# Mutating a minibinder against a Clostridium metallophosphoesterase family protein

The target was a metallophosphoesterase family protein from Clostridium, possibly one domain of it.

Target sequence: MRIAVVDSLKRENNSPNMKGLAQIASGMESDVCIFGHYHLFMDEEVNGKRFICPSSAGMPFNGDPRAQYIILDIFEGNITTSRQYVEYDRLKLVEDFEKNGYFQKNRNWSMNMVTTILTAHNYIDTQNLRK

Starting binder: GFFWKDEDDEHIAFFFSLWGDDGDNEEQKEATEFLDKLIKKQKGKHYRIIVLSLDFLADDLTDPLASEIYKEAIEKARDKKIIVIGMIGFLRRR

All structures and outcomes here were computed, and none was measured.

## 1. I49E, L54F, M87A

Binder strand residue I49 paired backbones with target L72 and packed against I74. The binder's L54 made a backbone hydrogen bond to target G58, and its M87 touched target F35. Following these mutations, predicted binding was severely impaired, and the start remained the working design.

No reliable pose emerged. A charge beside hydrophobic target I74 may have disrupted the strand pairing, though I49E was not isolated.

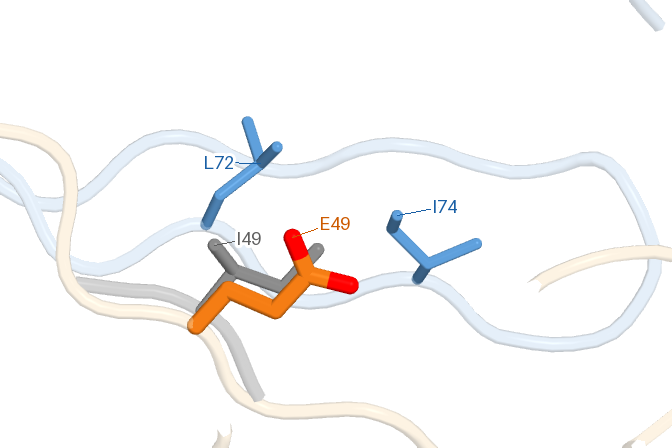
I49E beside target L72 and I74, with the old side chain gray, the new one orange and target residues blue. Dashes in these pictures mark polar contacts in a single prediction; the text counts only contacts that most of the models share.

## 2. L18K, I49K, S53R

Binder L18 grazed target V5 and D7, while binder I49 and S53 paired backbones with target L72 and A57, respectively. These mutations sent predicted binding far below the working design's.

The complex could not be placed with confidence. Charge at position 49 was again a suspect, alongside the other two changes.

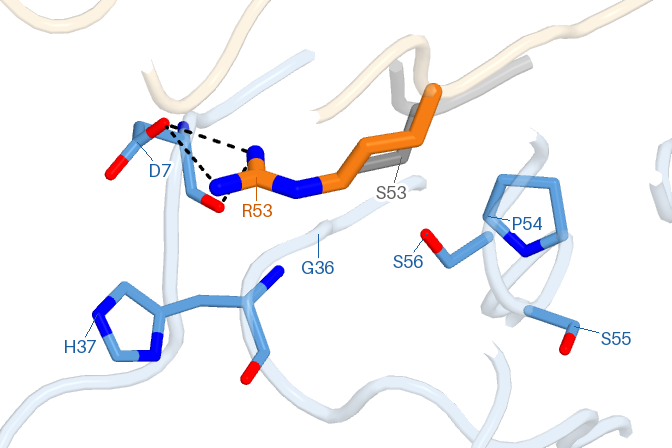
S53R with target D7, G36, H37 and P54 to S56.

## 3. S53G

S53, at the end of the binder's pairing strand, shared a backbone hydrogen bond with target A57. Relative to the working design, S53G made a better predicted binder and was carried forward.

That bond survived. Binder R48 gained packing against target D73, and binder L65 replaced L61 against target L93, although the binder's 54–58 loop lost some contacts. Glycine may have let the backbone settle more comfortably.

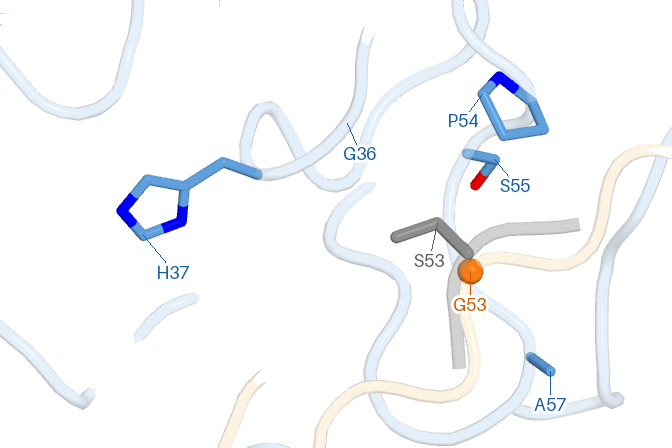
S53G with target G36, H37, P54, S55 and A57.

## 4. I49T, L54F, L91F

Binder I49 lay against target L72 and I74. In the binder's loops, L54 skimmed target A57 and G58, and L91 met target W109. With these mutations, the binder was expected to bind far worse, and they were dropped.

T49 kept the backbone pairing but lost target I74, while F54 gained target A57 and F91 added target M113. The added packing perhaps could not offset a smaller, more polar residue at 49.

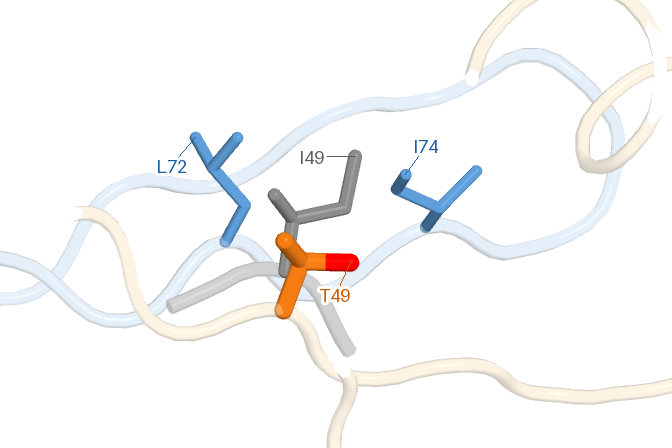
I49T beside target L72 and I74.

## 5. D36L, I50V, F56M

Binder D36 brushed target R2, and binder I50 rested on target Y69. Loop residue F56 sat among target M59, L93, F97, M113 and I117. The variant was modelled to bind much less strongly than the working design.

L36 remained marginal and V50 kept target Y69, but M56 retained only target M59 and I117. Binder E72 also lost its hydrogen bond to target Y69. Thinner hydrophobic packing was one plausible cause.

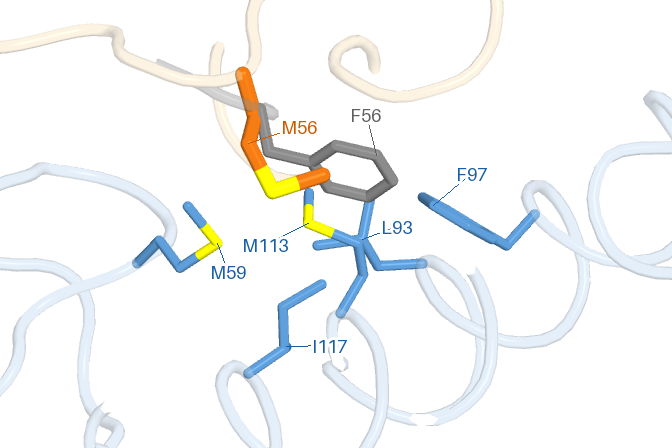
F56M among target M59, L93, F97, M113 and I117.

## 6. L18D, R48N, K76R

On the binder, L18 touched target D7, R48 packed against target I71 and formed a salt bridge with D73, and K76 hydrogen-bonded to target Q84. Predicted affinity went down, so the working design stood.

D18 lost contact, N48 reduced the salt bridge to a hydrogen bond, and R76 added target Y69 and I71. Losing the charge pair, or placing an acid near target D7, may have outweighed those gains.

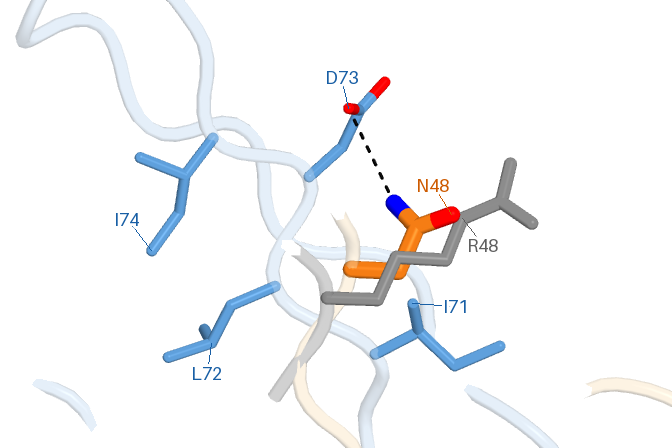
R48N alongside target I71 to I74.

## 7. G20S, G53N, F90Y

The backbones of binder G20 and G53 hydrogen-bonded to target R11 and A57, respectively, and binder F90 touched target W109 and M113. Following these mutations, predicted binding improved greatly, and all three entered the working design.

N53 kept the backbone bond, and binder L65 gained target K92. Neither S20 nor Y90 held a steady contact, and binder F56 lost target L93 and F97. The contacts did not explain the gain, and no single mutation could be credited.

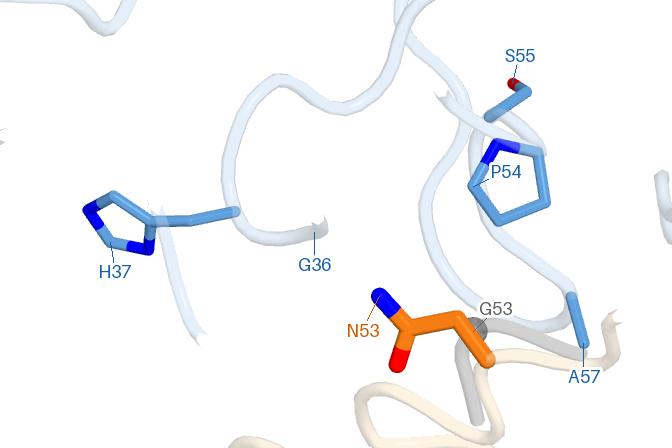
G53N with target G36, H37, P54, S55 and A57.

## 8. G23E, A58P, R93F

Binder loop residues G23, A58 and R93 had no lasting target contacts. Mutating them put predicted binding far below the working design's.

E23 stayed free, P58 reached target Y102, and F93 met target Y102, K105 and W109. Binder Q28 and L65 lost packing against target D7 and K92, respectively, suggesting that the new contacts came at the expense of existing ones.

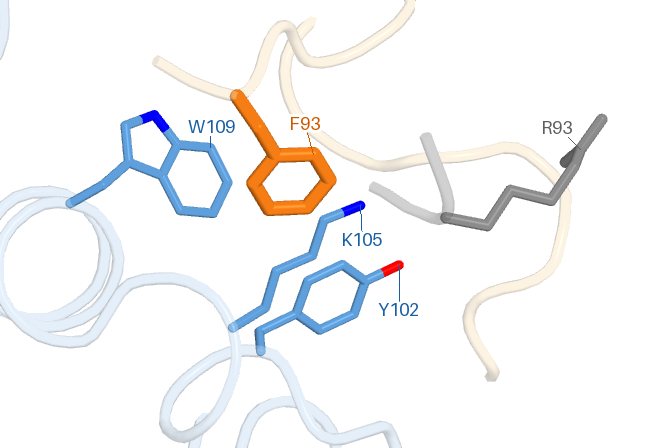
R93F near target Y102, K105 and W109, with the old binder laid onto the new pose.

## 9. F56I

Binder F56 packed against target M59 and M113. Relative to the working design, F56I made a much poorer predicted binder and was discarded.

I56 kept both partners and added target I117, but binder R48 and L65 lost packing against target D73 and K92. Branching close to the backbone may have distorted the loop.

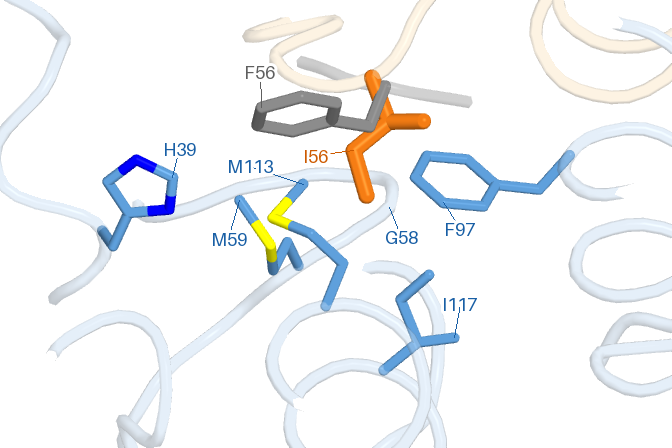
F56I with target H39, G58, M59, F97, M113 and I117.

## 10. K45F, F56L, E72R

Binder K45 grazed target I74 and F75, binder F56 met target M59 and M113, and binder E72 skimmed target Y69 and V86. With these mutations, the binder was expected to bind far worse, and none was kept.

F45 stayed peripheral and R72 reached target V86 and E87, but L56 disengaged. That loss, or lost strand packing at binder Y47, V51 and I85, could have contributed.

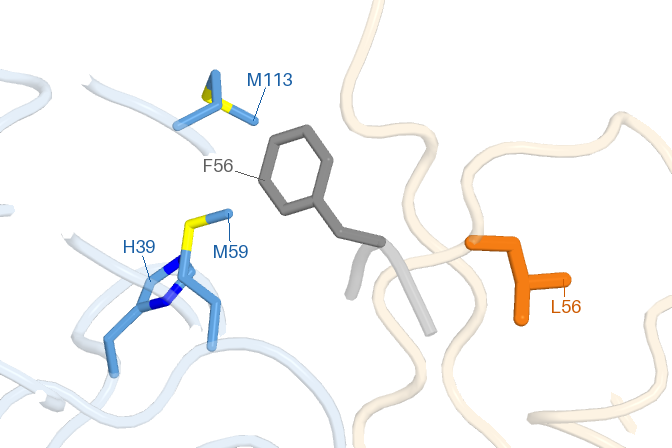
F56L with target H39, M59 and M113.

## 11. P64E

P64, early in the binder's second helix, had no persistent target contact. The variant was modelled to bind much less strongly than the working design.

E64 formed a salt bridge with target K92, yet binder L57 left target A57 and Y88, and binder D60 approached the like-charged target D96. Proline had probably helped position the preceding loop.

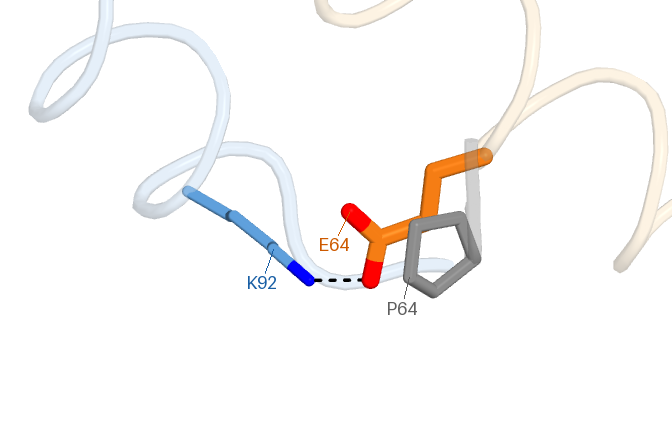
P64E beside target K92.

## 12. Y47F

Binder strand residue Y47 paired backbones with target I74 and packed against it. Predicted affinity fell with Y47F, so tyrosine stayed.

F47 preserved both interactions, leaving the cost of removing the hydroxyl unexplained.

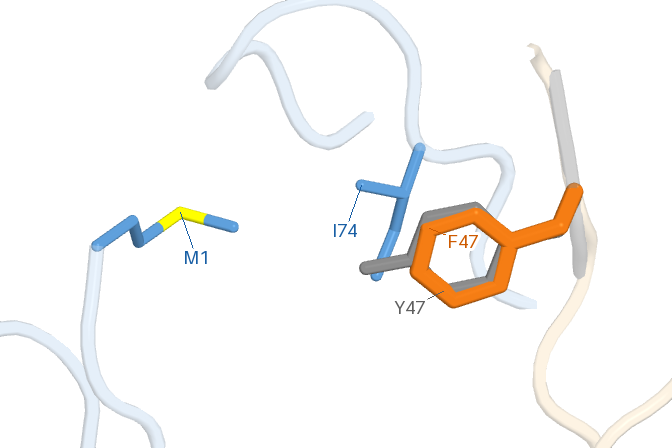
Y47F near target M1 and I74.

## 13. I39W, D55E, L65E

On the binder, helical I39 touched target I3, D55 hydrogen-bonded to target S56, and L65 lay against target Y88, K92 and L93. Following these mutations, predicted binding was badly impaired, and the working design stood.

The pose shifted. W39 spread over target M1, I3, I74, G77 and I79, E55 bonded to target H37 and H39, and E65 merely grazed target D96. Tryptophan's bulk or the loss of hydrophobic packing at 65 may have displaced the binder.

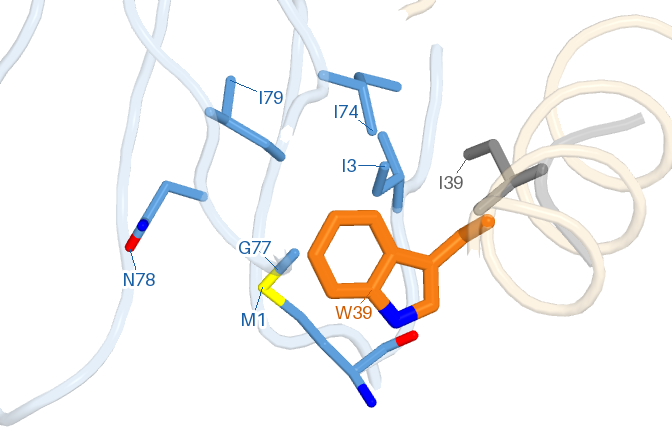
I39W among target M1, I3, I74 and G77 to I79.

## 14. L91Y

Binder loop residue L91 no longer contacted the target steadily. L91Y left predicted binding about level with the working design's and was not adopted.

Y91 only brushed target Y102, consistent with a position that contributed little in this pose.

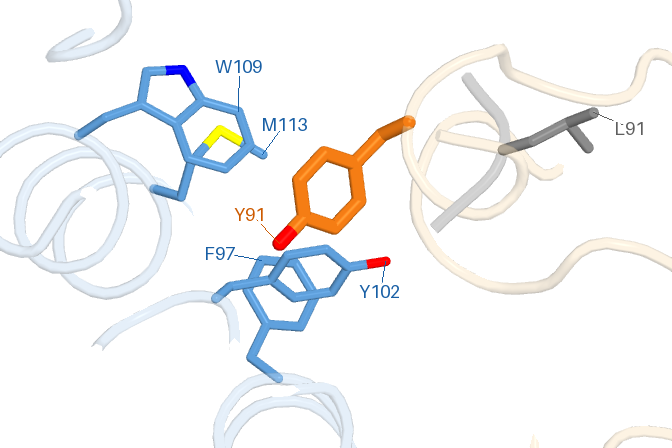
L91Y with target F97, Y102, W109 and M113.

## 15. L18G, F56G, L65I

On the binder, L18 touched target D7, F56 met target M59 and M113, and L65 contacted target Y88, K92 and L93. Relative to the working design, the mutations made a roughly equivalent predicted binder and were not carried forward.

Both glycines made only slight contact, and I65 kept target Y88. Binder D55, L57 and L91 gained target H39, L93 and W109, respectively. A more flexible loop may have compensated for the missing ring.

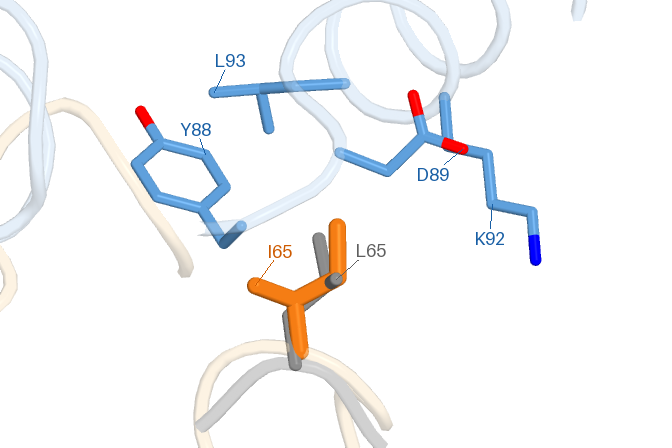
L65I beside target Y88, D89, K92 and L93.

## 16. D60E

Binder loop residue D60 had no stable target partner. With D60E, the binder was expected to bind far worse, so aspartate stayed.

E60 found no partner either, but the pose moved and binder L57 lost target A57, G58 and Y88. The shorter acid may have supported the loop's shape.

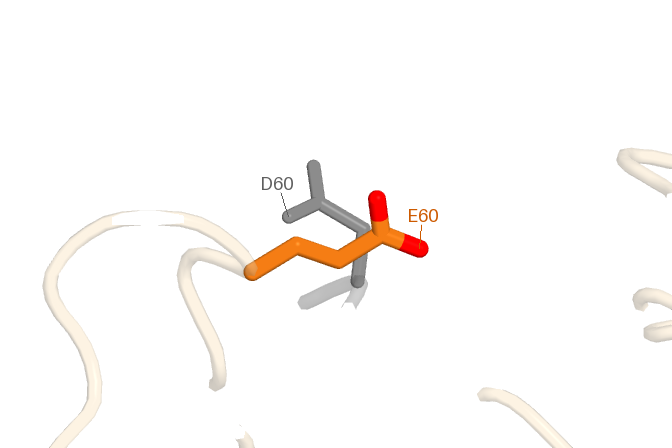
D60E, with no target residue close enough to be drawn.

## 17. A58P

A58, in the same binder loop, made no sustained target contact. The variant was modelled to bind less strongly than the working design and was dropped.

P58 made none either. Binder F56, L57 and L91 gained packing, while binder I85 lost target V5. These contacts gave no clear explanation, though proline may have restricted the loop unfavorably.

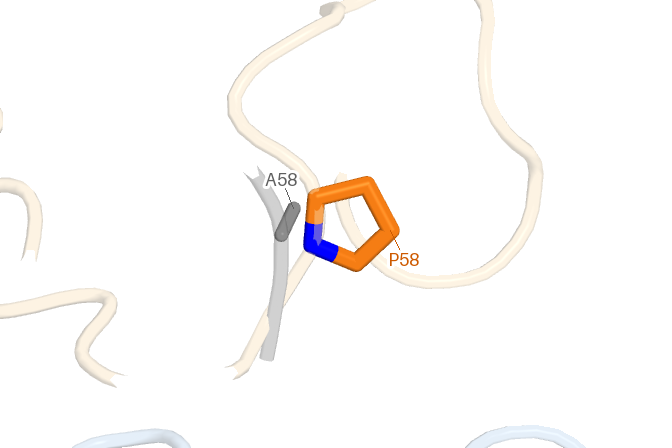
A58P, with no target residue near enough to be shown.

## Final design

The best design came from step 7 and carried G20S, S53N and F90Y relative to the start. It was predicted to bind far better, with a confidently modelled interface.

Final binder: GFFWKDEDDEHIAFFFSLWSDDGDNEEQKEATEFLDKLIKKQKGKHYRIIVLNLDFLADDLTDPLASEIYKEAIEKARDKKIIVIGMIGYLRRR

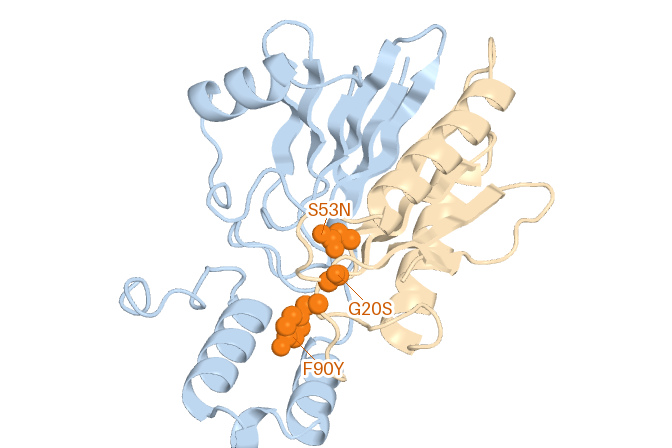
The final complex, with the target pale blue, the binder pale orange and side chains that differ from the start as orange spheres.

## What the predictions favored

The predictions favored a binder strand at 47–53 pairing backbones with target I74, L72, I70 and A57. It carried tyrosine at 47, arginine at 48 opposite target D73, and hydrophobic residues at 49–52. At 53, glycine improved on serine, and asparagine belonged to the best combination.

Hydrophobic side chains flanked that strand: binder L35 and I39 against target I3, and binder L57, L65 and I69 around target Y88. At 56, phenylalanine was favored over isoleucine, although glycine was tolerated alongside other mutations.

The predictions disfavored A58P, D60E and P64E, even though the original residues had no steady target contact. Charged or polar residues at 49 and glutamate at 65 also looked best avoided, though they appeared only in combinations. Extra peripheral contacts generally did not improve predicted binding when existing packing was lost.